# Reshaping an antibody against a single-stranded DNA-binding protein

The starting design is an antibody Fv that sits across the strands and adjoining loops of a single-stranded DNA-binding protein from a Leptospiraceae bacterium.

Target: MNKVMINGRLIREPETQEMDNGNFRCVVFIANDVYQGQNKETGFYRVTAWGKVGRVVAEHCRTGTEIFVTGRLEYRAYEGRDGSTVHDVGIVMEQFDFGARSSP

Starting design: VH: QVQLVQSGAEVKKPGSSVKVSCKASGGTFRNNNVGWVRQAPGQGLEWMGVIDPKYGATDYPQRFQGRVTITADESTATAYMELRSLRSDDTAVYYCARQFGSDYWDGAFDYWGQGTLVTVSS VL: DIQMTQSPSSLSASVGDRVTITCRASDMIFHGVNWYQHKPGEAPKLLIYSPQRRDTGVPSRFSGSGSGTDFTLTINNLQPEDFATYYCQQAMTFTRSFGGGTKVEIK

Here is the predicted structure of the unmutated complex.
């Protein structure tokens, strides 16, 4: 089983790519806060949304929009500067819901 | 050691197209993005676009949208940049570059091709 | 797209000088800035990434700093081989926009 649930707010505008094969990719970065004792720790998570879900995110989400994401972890290896393996883990969105609106 | 070897210099007429190749060796081709950058005489570096070879995802600056196509062939470890409807101000040295690391946190262009001069003249 | 505004566009300096080049992003990029050196007839060379990490073989007289939207490249004790054009690049997005460049010339 590979499932992730996370909420957070977009820290910048969604980034989108259209491909010649008709597929669509939307990438967002969300800030998630976790309390560890008396301290707040903010994590930044890359979330990728494909196809129709990606188009909806790109159309309706902006910097500061809070979203609740259900998805899976995606592992990707990159070659580093020295020939080592850079291990990268991101989230692939399967579903999302809006959080509370930030306006009055 | 990663090496990027580009195709040779070209002389083109206005209105034609050019396709520059960039062959990679010494690394894992599909694991690293390839970017394209040009420099016209007396100008700065100009980013032209990028490809993520794993997914075939591409992106381009708006001013090149519709005129440039970047592709990759994993079987030959070669990226291509095609620029169409050439104008005299497209005369430049064109570079490919490998991006190490992740797209979004620590990545940079660590290995560059030798450059390909494209001259557009009547 | 994120625009990178680099200043100055050119400067004149002498061997031994300290020079400072700045770069400002049009949006938050945290620490995702790289710096390149470019000399005529050569491919660009990576100097600094993220935004203070020197690439292998880069002398310690080069340093990078900044966060958020404002970034600086500093060259201490300028050497003859450092006369070149320097570019910042944002590296926070799939796109990789460059600053306009700073030409460092010998006085």
């Amino acid at each position: 089983m590979n499932k992730v649930m996370i909420n957070g707010r977009l820290i910048r505008e969604p980034e989108t790519q259209e491909m010649d094969n008709g597929n669509f990719r939307c990438v967002v970065f969300i800030a998630n806060d976790v309390y560890q004792g008396q301290n707040k720790e903010t994590g930044f998570y890359r979330v990728t949304a494909w196809g129709k879900v990606g188009r909806v995110v790109a159309e309706h989400c902006r910097t500061g929009t809070e979203i609740f994401v259900t998805g899976r972890l995606e592992y990707r290896a990159y070659e580093g500067r020295d020939g080592s393996t850079v291990h990268d883990v991101g989230i692939v969105m399967e579903q999302f819901d809006f959080g509370a609106r930030s306006s009055p | 050691q990663v090496q990027l070897v580009q195709s040779g210099a070209e002389v083109k007429k206005p209105g034609s197209s050019v396709k520059v190749s960039c062959k990679a060796s010494g690394g894992t081709f599909r694991n690293n993005n390839v970017g394209w950058v040009r420099q016209a005489p007396g100008q700065g570096l100009e980013w032209m676009g990028v490809i993520d070879p794993k997914y075939g995802a591409t992106d381009y600056p708006q001013r090149f949208q519709g005129r440039v196509t970047i592709t990759a062939d994993e079987s030959t470890a070669t990226a291509y940049m095609e620029l169409r409807s050439l104008r005299s101000d497209d005369t430049a040295v064109y570079y490919c570059a490998r991006q190490f690391g992740s797209d979004y946190w620590d990545g940079a262009f660590d290995y560059w091709g030798q450059g390909t001069l494209v001259t557009v003249s009547s | 797209d994120i625009q990178m505004t680099q200043s100055p566009s050119s400067l004149s300096a002498s061997v031994g000088d300290r020079v400072t080049i700045t770069c400002r992003a049009s949006d938050m990029i945290f620490h995702g800035v790289n710096w390149y050196q470019h000399k005529p007839g050569e491919a660009p060379k990576l100097l600094i990434y993220s935004p203070q990490r020197r690439d292998t073989g880069v002398p310690s007289r080069f340093s990078g700093s900044g966060s958020g939207t404002d970034f600086t490249l500093t060259i201490n004790n300028l050497q003859p081989e450092d006369f070149a054009t320097y570019y910042c690049q944002q590296a926070m997005t799939f796109t990789r926009s460059f600053g306009g460049g700073t030409k460092v010339e010998i006085k």

All structures and changes in binding described here come from computation, not measurement. Antibody residues carry H: or L: for the heavy or light chain and are numbered sequentially along each; target residues have no prefix.

In CDR-H3, H:Tyr104 and H:Trp105 cover a largely hydrophobic patch around Phe29, while L:Phe30 lies against Ile11 and Phe44. Salt bridges join H:Asp52 to Arg25 and Arg76, H:Arg98 to Glu79, and L:Asp55 to Arg81. The CDR-L3 backbone hydrogen-bonds to Arg12 and Glu15. This design is the first running best.

## L:T95L

What does leucine do at this CDR-L3 position?

L:T95L is predicted to be harmless, but is not kept. The backbone hydrogen bond from L:Thr95 to Glu15 fades to a glancing contact, while L:Asp27 settles against Arg12, perhaps compensating.

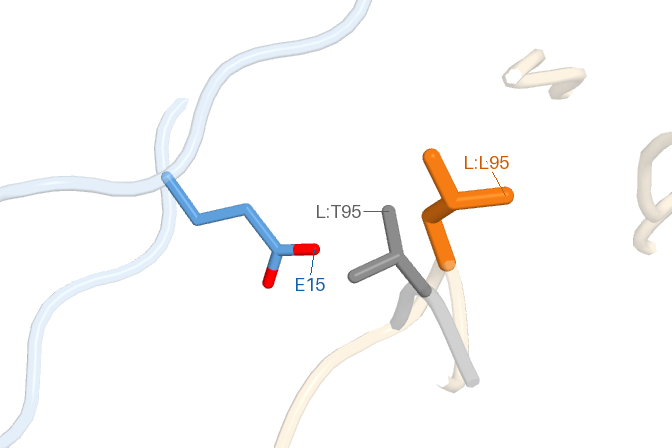
L:T95L beside Glu15, with the old side chain gray, the new one orange and the target's residues blue. Each close-up shows one of several predicted models, with close polar atoms joined by dashes; the discussion ignores those that don't recur across predictions.

## H:T28N + H:N33P + L:T95L

What if two CDR-H1 substitutions accompany that leucine?

The predicted effect is negative, so the starting design stays. H:Thr28 and L:Thr95 originally make backbone hydrogen bonds to Glu79 and Glu15, and H:Asn33 has no stable contact. The candidate cannot be placed reliably, leaving the cause unknown.

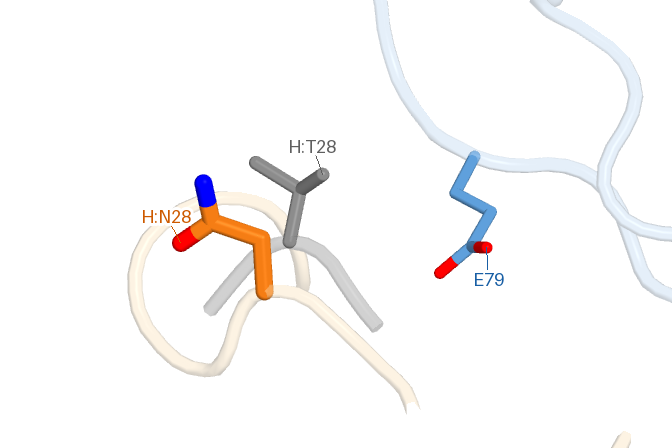
H:T28N beside Glu79.

## H:T28I

How does isoleucine fare in CDR-H1?

Its predicted effect is neutral, and threonine stays. A backbone bond to Glu79 need not depend on the side chain, but the pose is too uncertain to show whether it survives.

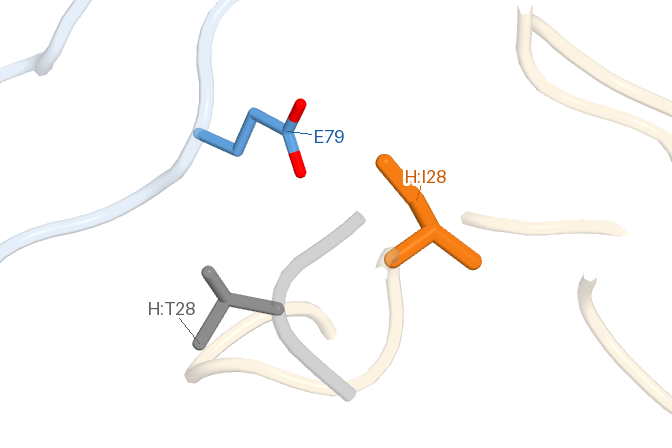
H:T28I near Glu79, with the candidate laid onto the earlier pose.

## H:D52R + L:F30Y

What follows from reversing a CDR-H2 charge and adding a CDR-L1 hydroxyl?

The pair is predicted to be harmful and is dropped. Arginine replaces the acidic partner of Arg25 and Arg76, and tyrosine adds polarity near Ile11 and Phe44. Repulsion is plausible, but no dependable pose emerges and neither substitution is isolated.

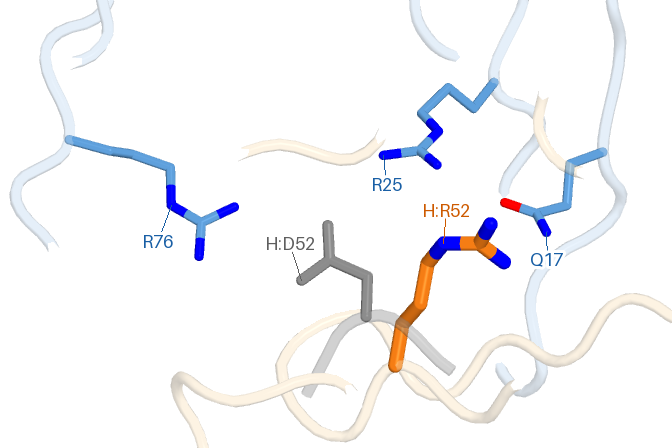
H:D52R with Gln17, Arg25 and Arg76.

## H:G27L

Does giving this CDR-H1 glycine a side chain matter?

H:G27L is predicted to be harmless, leaving the running best unchanged. Glycine only grazes Glu79, and where leucine would sit is unresolved.

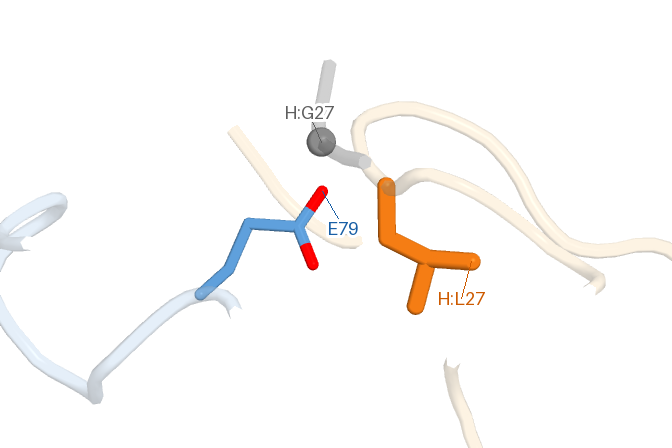
H:G27L near Glu79.

## H:K54Y

What happens when a CDR-H2 lysine becomes tyrosine?

H:K54Y is predicted to be helpful and gives a new running best. Lysine holds a positive charge close to Arg76, whereas tyrosine rests against that arginine, probably replacing repulsion with favorable packing. L:Met28 also gains a backbone hydrogen bond to Arg12.

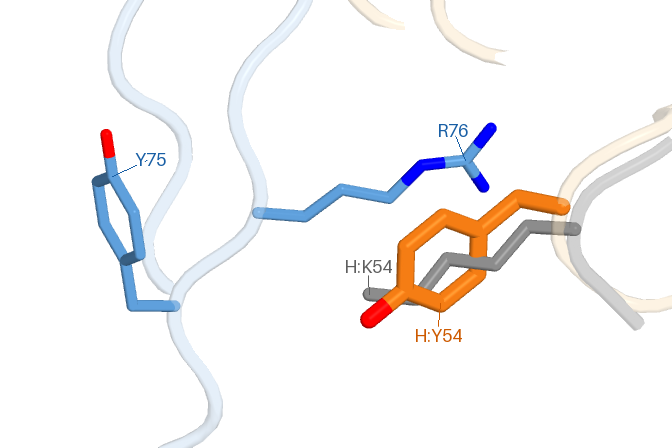
H:K54Y with Tyr75 and Arg76.

## H:W105F + L:I29V + L:T95L

How do smaller side chains in CDR-H3 and CDR-L1 combine with the CDR-L3 leucine?

The predicted effect is positive, and all three carry forward. H:Phe105 keeps tryptophan's contact with Phe29 but loses Phe44. L:Val29 gives up a faint contact with Arg12, L:Leu95 skims Glu15 as threonine does, and L:Met28 loses its new bond. These contacts do not explain the gain.

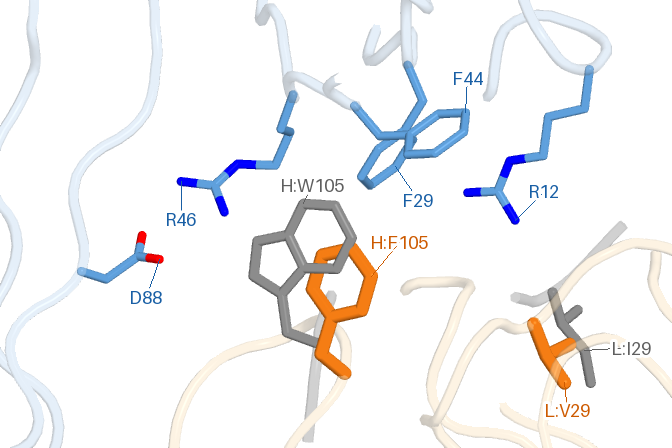
H:W105F + L:I29V with Arg12, Phe29, Phe44, Arg46 and Asp88.

## H:N32L + L:T93F + L:L95Y

What about leucine in CDR-H1 with two aromatic rings in CDR-L3?

This candidate is predicted to be very harmful and is discarded. It removes the H:Asn32 side chain that bonds to the Glu79 backbone, and enlarges two residues that lightly touch Glu15. The lost bond or crowding could be responsible, though there is no trustworthy pose to tell.

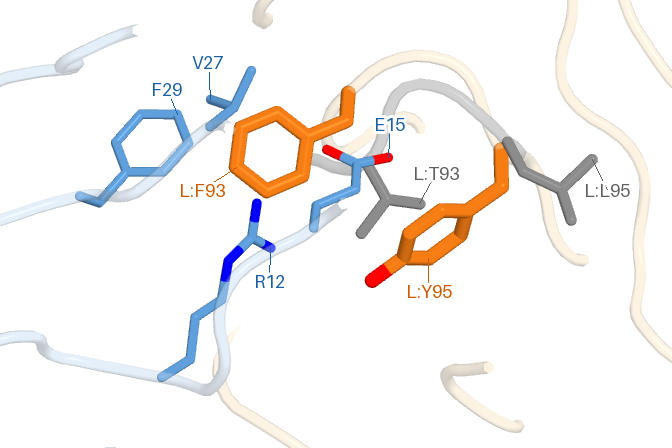
L:T93F + L:L95Y laid onto the earlier pose, near Arg12, Glu15, Val27 and Phe29.

## H:N31L + H:G101L

What comes of placing leucines in both CDR-H1 and CDR-H3?

Their predicted effect is negative, and the running best stands. H:Leu31 keeps asparagine's contact with Tyr78 and adds Glu79. H:Leu101 trades glycine's backbone bond with Glu79 for packing against Tyr78, Val86 and Asp88. Elsewhere, H:Tyr104 loses its bond to Glu15 as L:Thr93 gains one. The losses may outweigh the added contacts.

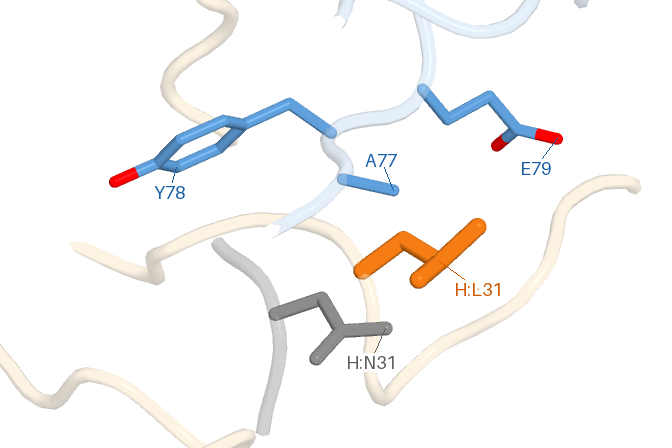
H:N31L with Ala77, Tyr78 and Glu79.

## H:N31L + H:Y111P

And if the CDR-H1 leucine comes with proline at the end of CDR-H3?

This pair is predicted to be helpful, and both are kept. H:Asn31's contact with Tyr78 and H:Tyr111's hydrogen bond to Arg81 disappear, and neither replacement steadily touches the target. The benefit may be indirect, since H:Asp103 gains a salt bridge to Arg76 and H:Tyr55 leans against Glu74.

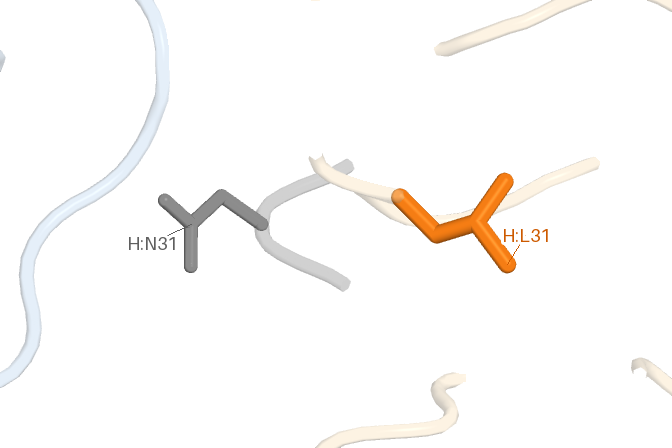
H:N31L with the old binder laid onto the new pose and no target residue close enough to draw.

## H:Y104K

How does lysine compare with tyrosine in the middle of CDR-H3?

H:Y104K is predicted to be harmful, so tyrosine remains. Tyrosine bonds to Glu15 and lies against Phe29 and Arg46. Lysine gives up those contacts and brings its charge near Arg25, which likely repels it. The H:Asp103 salt bridge also goes.

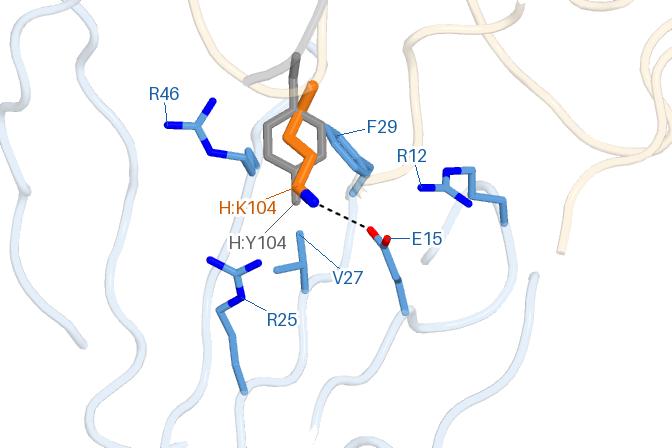
H:Y104K with Glu15, Arg25, Phe29, Arg46 and their neighbors.

## H:G107F + L:F30L + L:T93G

What if CDR-H3 gains a ring while CDR-L1 and CDR-L3 lose bulk?

The predicted effect is positive, making this the running best. H:Phe107 reaches Tyr78, where glycine has no lasting contact. L:Leu30 retains Ile11 and Phe44 but releases Phe29, and L:Gly93 only brushes Glu15, against which threonine rests.

The pose also shifts: H:Asp59 pairs with Arg25, and H:Tyr55 loses its contact with Trp50 and its bond to Glu74. No single substitution can take the credit.

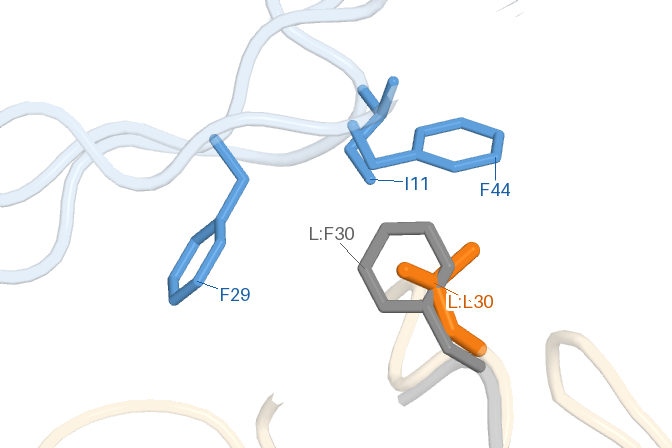
L:F30L with Ile11, Phe29 and Phe44.

## H:Y104K + H:F105W + L:M92L

How does the CDR-H3 lysine fare alongside a restored tryptophan and another CDR-L3 leucine?

Together they are predicted to be harmless, and none is adopted. H:Tyr104 now only skirts Phe44, Tyr45 and Arg46, so a lysine without steady contacts probably forfeits little. H:Trp105 keeps phenylalanine's packing and bonds to Asp88, while L:Leu92 adds packing against Arg12, without a net gain.

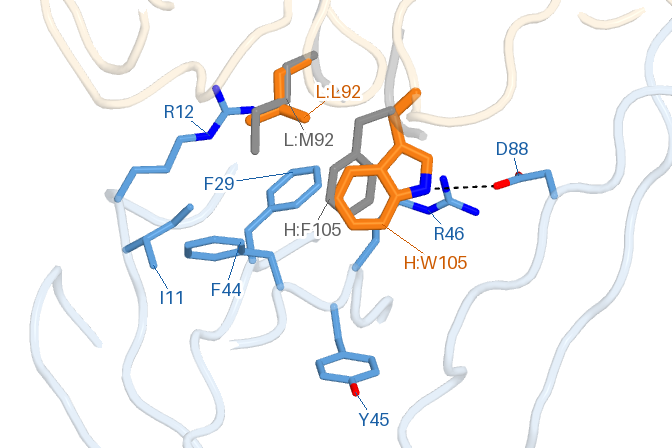
H:F105W + L:M92L with Arg12, Phe29, Phe44, Asp88 and their neighbors.

## H:F107Y + L:P51A + L:M92L

What does that same leucine do with tyrosine in CDR-H3 and alanine in CDR-L2?

The predicted effect is neutral, and the running best holds. H:Tyr107 stays against Tyr78 and adds a hydrogen bond to Asp88. Neither L:Pro51 nor alanine engages the target, and L:Leu92 again extends methionine's contact with Arg12. The new bond may merely repay the cost of displacing water.

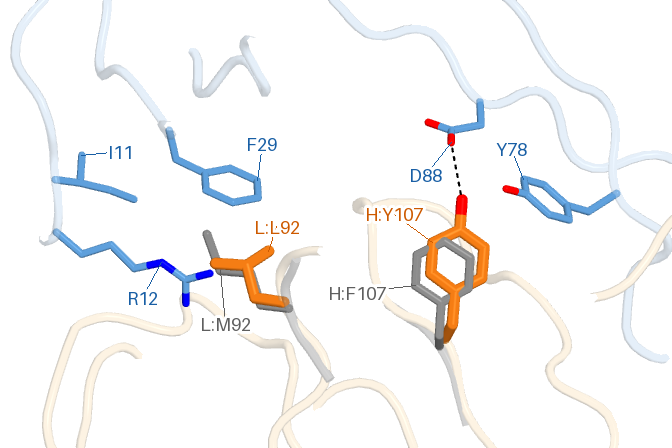
L:M92L + H:F107Y with Ile11, Arg12, Phe29, Tyr78 and Asp88.

## H:G101L

What happens when this CDR-H3 leucine is introduced alone?

H:G101L is predicted to be helpful and joins the running best. Glycine by now only grazes Glu79, Gly80 and Val86; leucine nestles against Tyr78 and Val86, and L:Tyr49 gains a hydrogen bond to Arg81. Unlike in the earlier pairing with H:N31L, glycine has no backbone bond to give up, which may explain the different outcome.

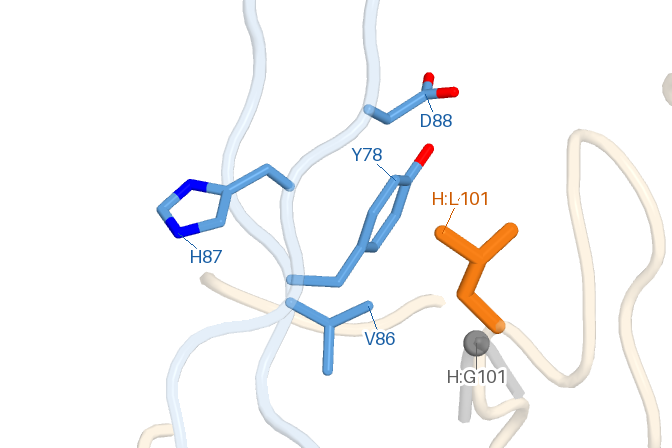
H:G101L with Tyr78, Val86, His87 and Asp88.

## H:F100Y

Does a hydroxyl on this CDR-H3 ring change anything?

H:F100Y is predicted to be harmless, and phenylalanine stays. Both rings lie against Arg81, and tyrosine adds a hydrogen bond to it as CDR-H1 contacts rearrange around Glu79. The shared ring seems to matter more than the hydroxyl.

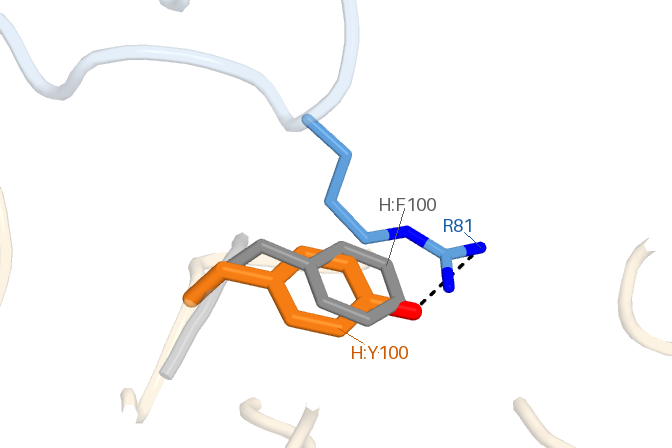
H:F100Y beside Arg81.

## H:Y104K

What does this lysine do by itself in the current design?

Here its predicted effect is neutral, and it is not retained. Tyrosine's marginal contacts give way to a hydrogen bond with the Phe44 backbone. The position appears to have become tolerant once the pose shifted.

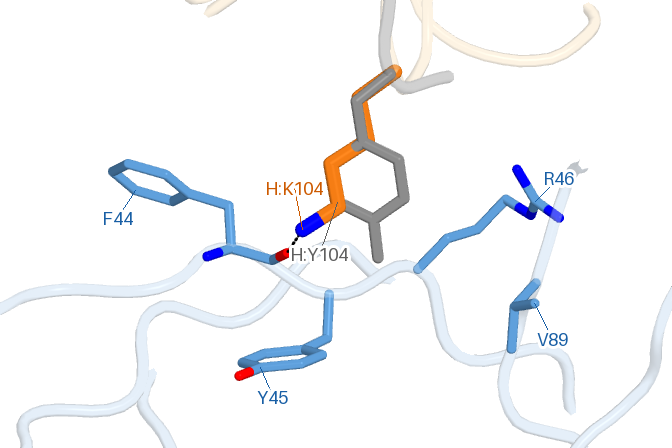
H:Y104K with Phe44, Tyr45, Arg46 and Val89.

## H:R30V

What results from exchanging a CDR-H1 arginine for valine?

H:R30V is predicted to be harmless and is left out. Either residue scarcely reaches Arg76, so there is probably little repulsion to relieve. H:Leu31 gains contact with Tyr78 to no evident advantage.

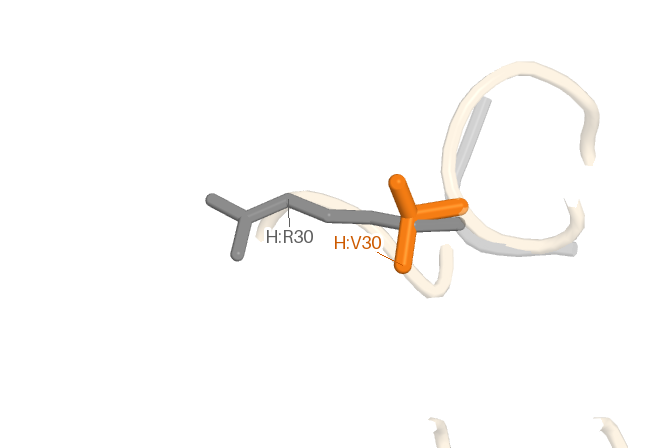
H:R30V, with no target residue close enough to draw.

## The final design

The overall best is the candidate made by adding H:G101L alone. It carries H:N31L + H:K54Y + H:G101L + H:W105F + H:G107F + H:Y111P + L:I29V + L:F30L + L:T93G + L:T95L. Relative to the start, the predicted effect is strongly positive, and the interface is modelled with confidence.

Final design: VH: QVQLVQSGAEVKKPGSSVKVSCKASGGTFRLNNVGWVRQAPGQGLEWMGVIDPYYGATDYPQRFQGRVTITADESTATAYMELRSLRSDDTAVYYCARQFLSDYFDFAFDPWGQGTLVTVSS VL: DIQMTQSPSSLSASVGDRVTITCRASDMVLHGVNWYQHKPGEAPKLLIYSPQRRDTGVPSRFSGSGSGTDFTLTINNLQPEDFATYYCQQAMGFLRSFGGGTKVEIK

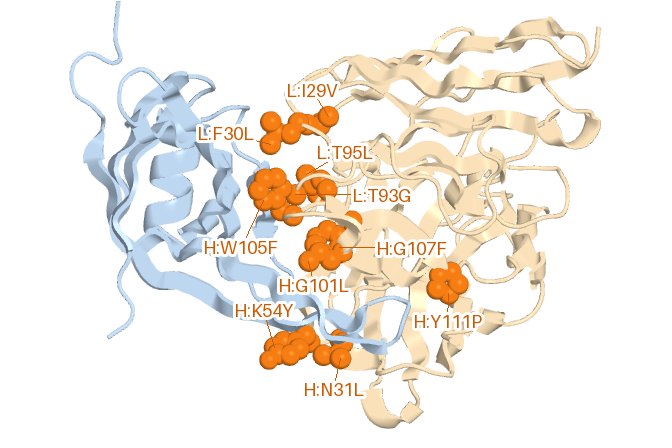
The final complex, with the target pale blue, the binder pale orange and side chains that differ from the start as orange spheres.

## What this target wants from a binder

The predictions favor acids and aromatic rings around the target's arginines. H:Asp52, H:Tyr54 and H:Tyr55 meet Arg76; H:Phe100, H:Asp110 and L:Asp55 meet Arg81; and H:Asp59 pairs with Arg25. Glu79 takes a positive partner in H:Arg98, plus hydrogen bonds from H:Thr28 and H:Asn32.

They also favor hydrophobic cover for two patches. H:Leu101 and H:Phe107 occupy the area around Tyr78 and Val86, while H:Phe105, L:Leu30 and L:Met92 share Ile11, Phe29 and Phe44. Alongside, the CDR-L3 backbone bonds to Arg12 and Glu15. Of the retained substitutions, only H:K54Y and H:G101L show a predicted benefit in isolation.

The predictions argue against positive charges close to Arg25 or Arg76 and, with the cause less clear, against combining bulky CDR-L3 rings with the loss of H:Asn32. Extra hydrogen bonds from rings that already pack well bring no evident gain. Finally, the preferred side chain can depend on the pose, so a substitution rejected earlier may deserve another look after the binder shifts.